Interviewer: Which residue stands out at this site?

Designer: An arginine amid the glutamate-rich helices of the target, the small subunit of exodeoxyribonuclease 7 from Eubacteriales. Every structure and binding outcome here is a model's prediction, with no assay behind it.

Interviewer: The target is: MAAKMTYEQAMARLEEIVTKLDDGSLPLDESIKLFEESTKLASFCNTSLEKAKLKITELSEKQET

The starting antibody Fv is: VH: QVQLQQSGAELARPGASVKLSCKASGYREGLTTVNWVKQRTGQGLEWIGEIVEEFDITYYNEKFKGKATLTADKSSSTAYMQLSSLTSEDSAVYFCTRVNYVPSGGSRTEWYWGQGTLVTVSA VL: QAVVTQESALTTSPGETVTLTCRSSTGAVTRRRYANWVQEKPDHLFTGLIGGTSNRIPGVPARFSGSLIGDKAALTITGAQTEDEAIYFCALLYGQILVFGGGTKLTVL

Structure prediction before any mutation:
Amino acid sequence: MAAKMTYEQAMARLEEIVTKLDDGSLPLDESIKLFEESTKLASFCNTSLEKAKLKITELSEKQET
Amino acid sequence: QVQLQQSGAELARPGASVKLSCKASGYREGLTTVNWVKQRTGQGLEWIGEIVEEFDITYYNEKFKGKATLTADKSSSTAYMQLSSLTSEDSAVYFCTRVNYVPSGGSRTEWYWGQGTLVTVSA
Amino acid sequence: QAVVTQESALTTSPGETVTLTCRSSTGAVTRRRYANWVQEKPDHLFTGLIGGTSNRIPGVPARFSGSLIGDKAALTITGAQTEDEAIYFCALLYGQILVFGGGTKLTVL
């Protein structure tokens, strides 16, 4: 089974997508696909960050005791 | 280490189609994409396109739109490229590469290459 | 459109340091071009060396390094070995399109 995508891998791909969009005169259909992928990656990253915030809160509360 | 096994050589007639495969074996980490590259004798390397297996999104070099169709089966770790309406110009060695994305800090990618598939289109 | 230019051939000797370059027709090569280096040995054996300008791929010998030198991407082999005799391609990213150079034939005598 393939391992799950990590936050850091998603960010690396997002960085590349931004470079592609920023740097080229892309056909509209290719640009739309890049935006679609970026949206899926961004959603994944946001979910990952929310999970990390919860974990940090749990660890901070444990450390106070 | 990722090992890529491409399907065997193809001999086809003009106007036919062929479907090439690229199977990953061994360990595979997280997000990867599959890129396909054409090598004709004396012509160097040409990028054909990319498939993002996670989202089933494909990107094509404009030159190969209508010629190449990229698909993948995540469950078998196999990517496919179909070449349609073959002509002698399609005779080449075709490579798959699996590109692993690693943490940012130089925009690191890791490219792993298959052994190539020879396609010969006989007139 | 964009043309990626490499030296057609270079000759070095075992133990020497050699640098291969990769030039863009559109201007200076920056990290946003994601320079990628791949080695081709006989019978179409391709091995990725460097991804994203300077990242050495796991398993690649430490003598291989990637960098930007002046306006070009560069692959440096520090202490070349006879097994390094091969053809080396660079690839640069232009928008969605990955463009390969013509390759450099490295001879190690």
């Amino acid at each position: 089974m393939a391992a799950k995508m990590t936050y850091e891998q998603a960010m690396a791909r997002l960085e590349e997508i931004v470079t592609k969009l920023d740097d080229g005169s892309l056909p509209l259909d290719e640009s739309i696909k890049l935006f679609e992928e970026s949206t899926k990656l961004a959603s994944f990253c946001n979910t990952s960050l929310e999970k990390a915030k919860l974990k940090i809160t749990e660890l901070s509360e444990k450390q106070e005791t | 280490q990722v090992q890529l096994q491409q399907s065997g050589a193809e001999l086809a007639r003009p106007g036919a189609s062929v479907k090439l495969s690229c199977k990953a074996s061994g360990y595979r980490e997280g997000l990867t994409t599959v890129n396909w590259v054409k090598q004709r004798t004396g012509q160097g390397l040409e990028w054909i396109g990319e498939i993002v297996e996670e989202f089933d999104i494909t990107y094509y070099n404009e030159k190969f739109k209508g010629k190449a169709t990229l698909t993948a089966d995540k469950s078998s770790s196999t990517a496919y490229m179909q070449l349609s309406s073959l002509t002698s110009e399609d005779s080449a060695v075709y490579f798959c590469t699996r590109v692993n994305y690693v943490p940012s800090g130089g925009s690191r990618t890791e490219w792993y290459w298959g052994q190539g598939t020879l396609v010969t289109v006989s007139a | 459109q964009a043309v990626v230019t490499q030296e057609s051939a270079l000759t070095t000797s075992p133990g020497e340091t050699v640098t291969l370059t990769c030039r863009s027709s559109t201007g200076a090569v920056t990290r946003r071009r994601y320079a990628n280096w791949v080695q081709e040995k006989p019978d179409h054996l391709f091995t990725g060396l460097i991804g994203g300008t300077s990242n050495r791929i796991p398993g690649v010998p430490a003598r291989f390094s990637g960098s930007l030198i002046g306006d070009k991407a560069a692959l440096t082999i520090t202490g070349a070995q006879t097994e390094d005799e091969a053809i080396y391609f660079c690839a640069l990213l232009y928008g969605q399109i990955l463009v390969f150079g013509g390759g450099t034939k490295l001879t190690v005598l």

What faces that arginine?

Designer: Target R13 meets VH L31, VH E50 and VH Y101. Numbering is sequential along each chain, and residues without VH or VL are the target's. We compare each design with the best so far, the reference.

Interviewer: With VH T32A+S107R, would binding get stronger?

Designer: Yes, it is predicted to, and this becomes the reference. In CDR-H3, the serine only grazes E15, whereas arginine packs against it, forms a salt bridge and hydrogen-bonds to T19. That reach and charge plausibly help, though the mutations come together. VH 32 makes no lasting contact either way.

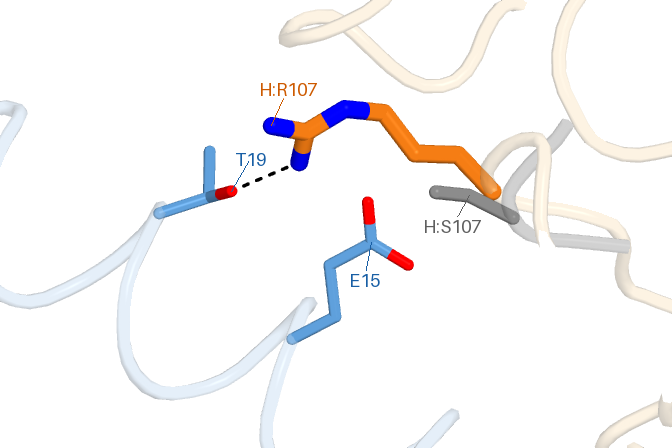
VH S107R beside E15 and T19, with the old side chain gray, the new orange and target residues blue. Each close-up shows one of several predicted models, with close polar atoms joined by dashes; the text counts only contacts that most of the models share.

Interviewer: Is VH R28M+E50Q+R107K an improvement or a regression?

Designer: A large predicted regression. Methionine keeps the contacts with A2 and A3, but neutral glutamine trades salt bridges to R13 and K20 for a hydrogen bond to R13. Lysine, although positive, lets go of E15 and T19. The lost charge pairs probably matter.

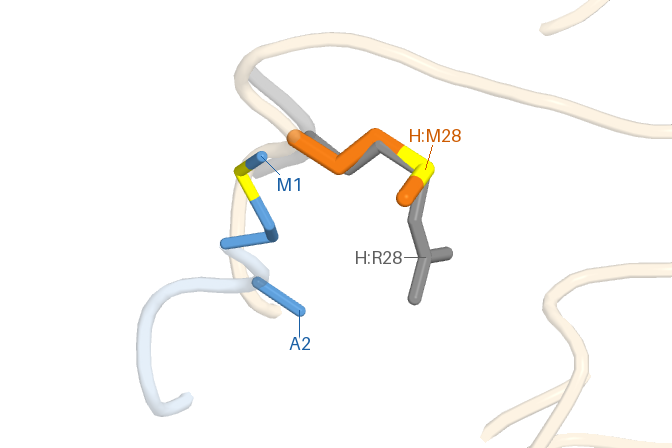
VH R28M near M1 and A2.

Interviewer: Is VH E29Y+I57Y with VL Q96Y likely to strengthen binding?

Designer: No, it is expected to weaken greatly. VH 29 loses its hydrogen bond to Q9, and VL 96 its bond to E30, while VH 57 shifts from K33 toward K40. The rings' new packing apparently cannot compensate.

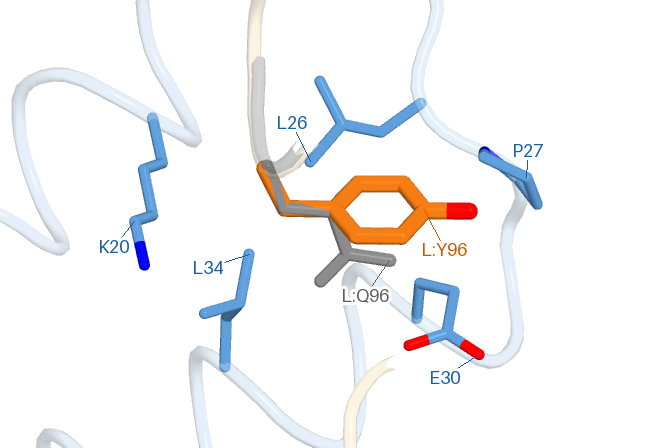
VL Q96Y among K20, L26, P27, E30 and L34.

Interviewer: Would VH T58Y+Y101M with VL R33Y bind more tightly?

Designer: No, modelled binding weakens. VH 58 keeps its backbone bond to K33. Methionine still rests on R13 but lacks the tyrosine's hydrogen bonds to R13 and E16, and VL 33 gives up its salt bridge to D23. Either loss could contribute.

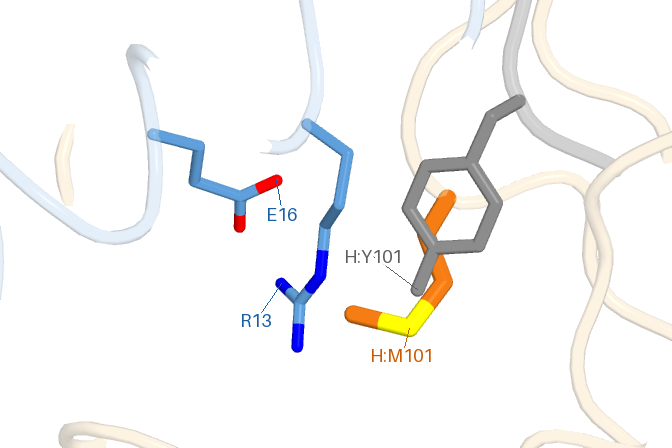
VH Y101M at R13 and E16, with the old binder overlaid on the new pose.

Interviewer: Does VH Y59L+Y101K improve on the reference or fall behind?

Designer: It falls far behind in the prediction. The model cannot place this design reliably, so its contacts are unknown. It removes tyrosines that combine packing with hydrogen bonding, VH 59 around K33 and E37, and VH 101 around R13 and E16.

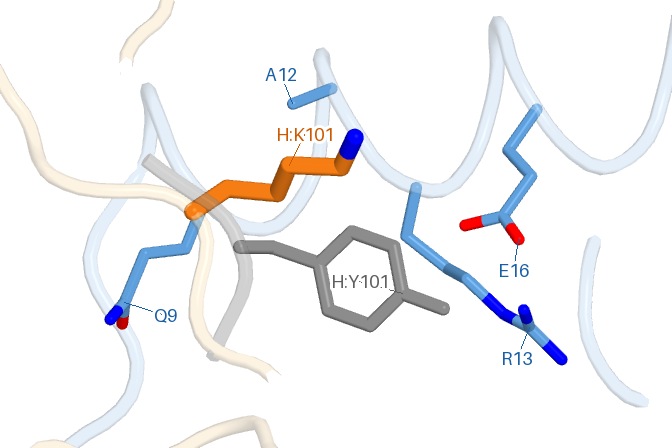
VH Y101K with Q9, A12, R13 and E16.

Interviewer: Is VH Y27K+F55L likely to help?

Designer: No, predicted binding drops sharply. Lysine loses the tyrosine's packing on A3. Leucine touches E37, K40 and L41 just as phenylalanine does, perhaps covering them less fully, but the contacts leave the size of the drop unexplained.

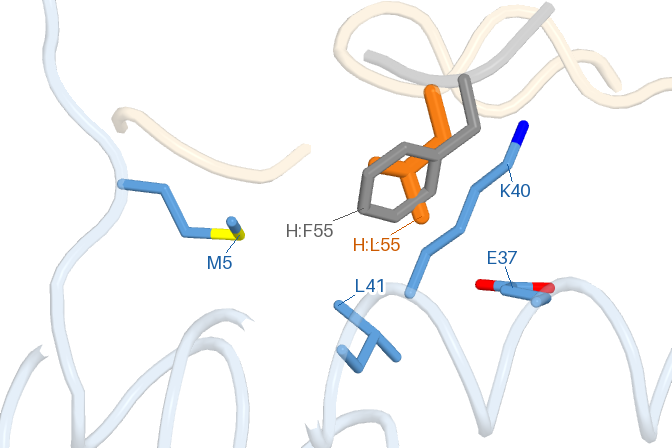
VH F55L near M5, E37, K40 and L41.

Interviewer: If the binder carried VH R28T+L31F+P103D, would it bind more strongly?

Designer: Yes, by the prediction, making it the reference. Phenylalanine keeps leucine's contacts with M5, Q9 and R13. Threonine loosens the hold on A2 and A3, and aspartate that on E8, while VH S104 gains packing on A12. No clear cause emerges.

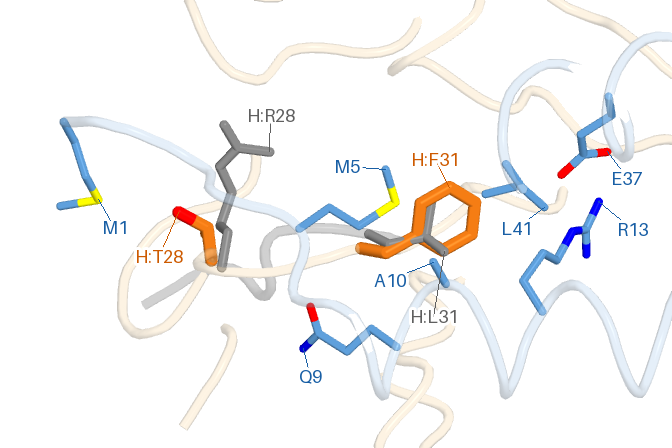
VH L31F and R28T around M1, M5, Q9 and R13.

Interviewer: Is VH S104R with VL G95E a step forward or back?

Designer: A long step back, as computed. Arginine loses serine's fit against M11 and A12. In CDR-L3, glutamate reaches S25 and L26 but forfeits glycine's backbone bond to D23 and brings negative charge beside it. Both spots may prefer small residues.

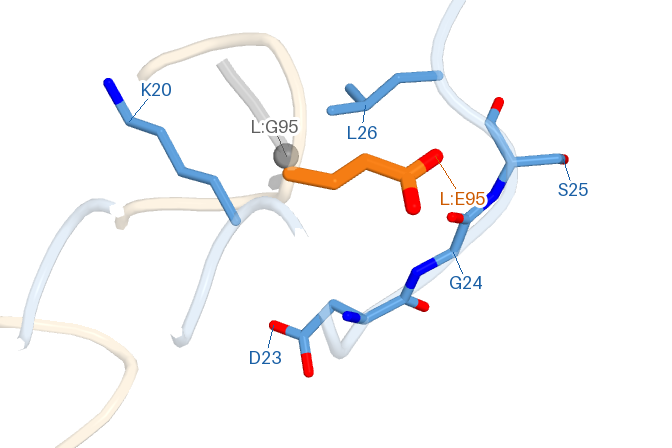
VL G95E near D23, S25 and L26.

Interviewer: Should VL Y94H+Q96N strengthen binding?

Designer: Yes, that is expected, and both mutations join the reference. VL 94 only brushes D23 either way. The shorter amide at VL 96 leaves K20 to pack on L26 and hydrogen-bond to E30, which VH Y59 now touches too. That may seat the loop better.

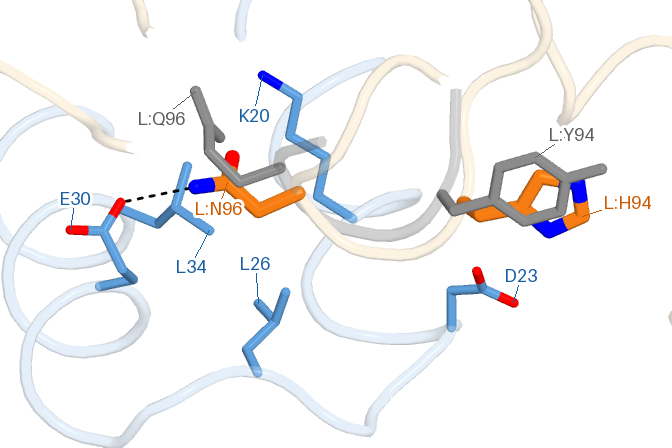
VL Q96N and Y94H around K20, D23, L26 and E30.

Interviewer: Would VH E29S+D103S+T109R tighten binding?

Designer: No, predicted binding stays about the same, so the reference stands. Previously marginal positions gain hydrogen bonds to Q9 and T6 and a salt bridge to E16. However, VH Y101 stops packing on E16 and VH R107 loses its T19 bond, possibly cancelling the gains.

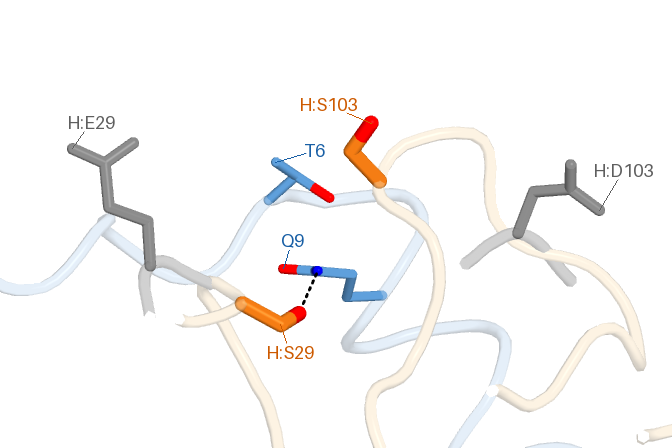
VH D103S and E29S near T6 and Q9, with the old binder overlaid on the new pose.

Interviewer: Is VH T28I+F31L+R107P better or worse?

Designer: Neither; it is modelled on par and not kept. Isoleucine makes no stable contact, and leucine matches phenylalanine's. Proline replaces arginine's polar bonds with packing on A12, E15 and E16, suggesting that the salt bridge is dispensable in this combination.

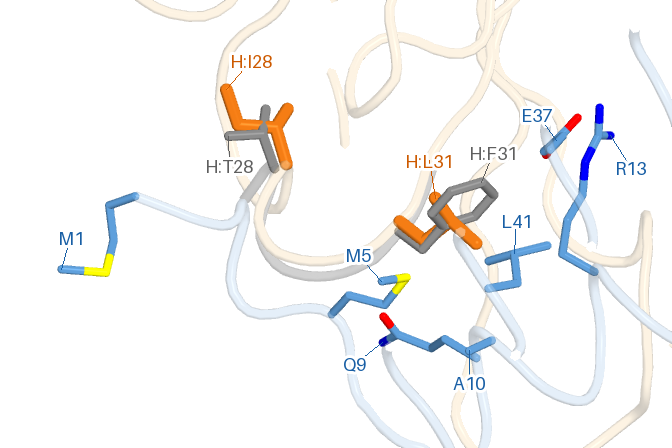
VH F31L and T28I around M1, M5, Q9 and R13.

Interviewer: Is VH T58A with VL L98W likely to add strength?

Designer: No, it is predicted neutral, leaving the reference unchanged. VH 58 binds K33 through its backbone, which alanine preserves, and neither residue at VL 98 engages the target.

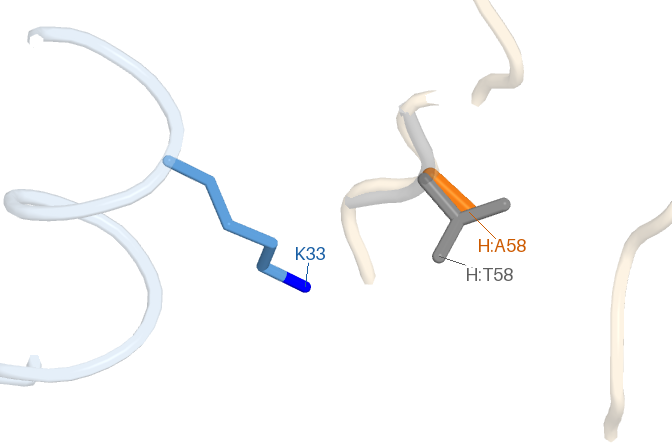
VH T58A beside K33.

Interviewer: With VH F31R+S104Y and VL G95Q, would binding strengthen?

Designer: No, computed binding is much weaker. Arginine turns to A3, abandoning M5 and the like-charged R13. Tyrosine swaps A12 for E15, and glutamine keeps the D23 bond while adding L26. Lost hydrophobic packing or added bulk could be responsible.

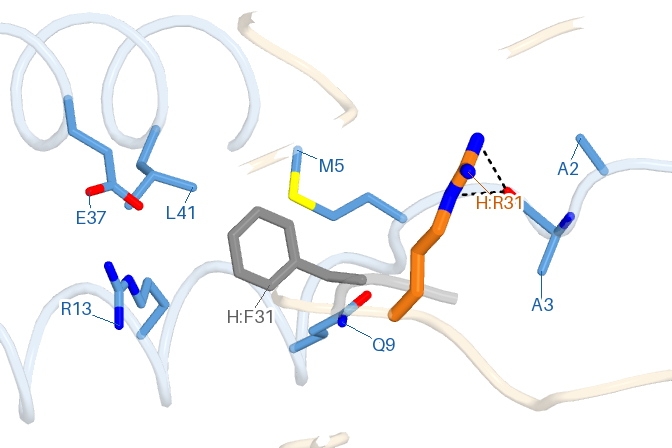
VH F31R near A3, M5, Q9 and R13.

Interviewer: Is VH T58A+T109R a gain or a loss?

Designer: Neither in the prediction, so we keep the reference. The K33 bond survives, and arginine, reaching further than threonine, bonds to E16 and the A12 backbone. VH R107 again loses its T19 bond, so the arginines may compete.

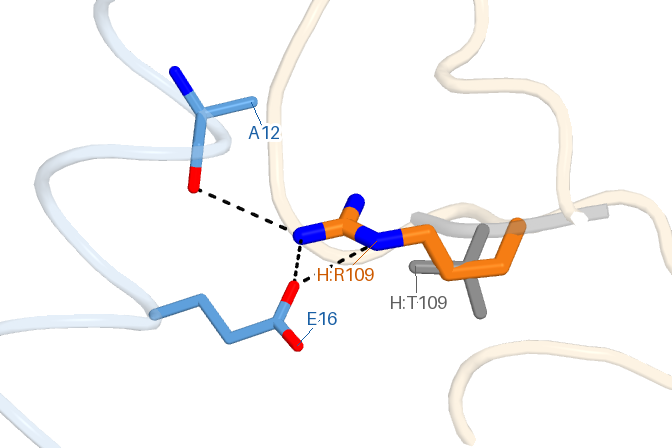
VH T109R with A12 and E16.

Interviewer: Is VH F31E+F55Y with VL N96I likely to bind better?

Designer: No, weaker binding is expected. Glutamate loses R13 packing and sits near E37, where repulsion is plausible. Tyrosine retains K40 and L41 but not E37, and isoleucine cannot keep asparagine's hydrogen bond to E30.

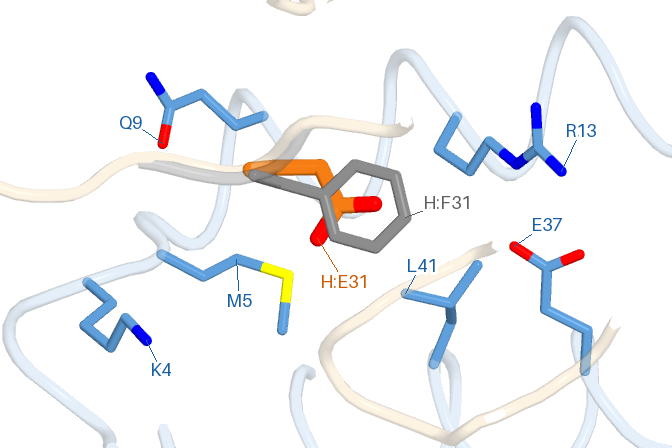
VH F31E among M5, Q9, R13 and E37.

Interviewer: Which design is best overall?

Designer: The one carrying VH R28T+L31F+T32A+P103D+S107R and VL Y94H+Q96N, predicted to bind far better than the start, with a confidently modelled interface.

Its sequence is: VH: QVQLQQSGAELARPGASVKLSCKASGYTEGFATVNWVKQRTGQGLEWIGEIVEEFDITYYNEKFKGKATLTADKSSSTAYMQLSSLTSEDSAVYFCTRVNYVDSGGRRTEWYWGQGTLVTVSA VL: QAVVTQESALTTSPGETVTLTCRSSTGAVTRRRYANWVQEKPDHLFTGLIGGTSNRIPGVPARFSGSLIGDKAALTITGAQTEDEAIYFCALLHGNILVFGGGTKLTVL

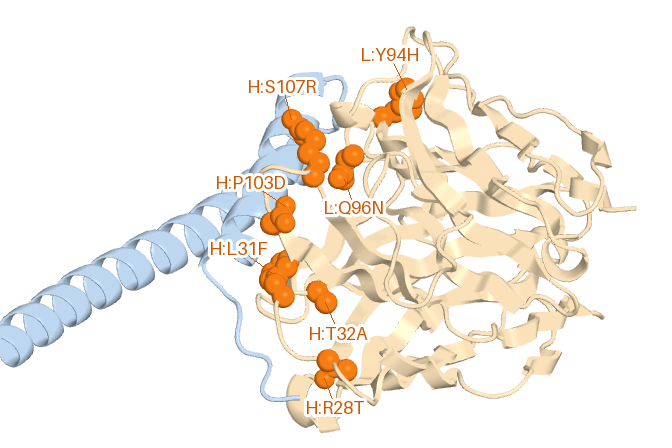
The final complex, with the target pale blue, the binder pale orange and mutated side chains as orange spheres.

Interviewer: What does this target want from a binder?

Designer: The predictions favor hydrophobic packing alongside matched charges, though grouped mutations make individual roles inferences. That means phenylalanine or leucine at VH 31 against M5, phenylalanine at VH 55 against L41, and tyrosines at VH 59 and 101 to pack and hydrogen-bond along the helices.

VH E50 pairs with R13 and K20, VL R32 and R33 with D22 and D23, and VH K65 with D29 and E30. Arginine at VH 107 suits E15, although proline can serve, and a short amide at VL 96 suits E30.

The predictions argue against charge at VH 31, bulk at VH 104 or VL 95, and removing the tyrosines at VH 59 and 101. Extra contacts offer little when they displace existing ones.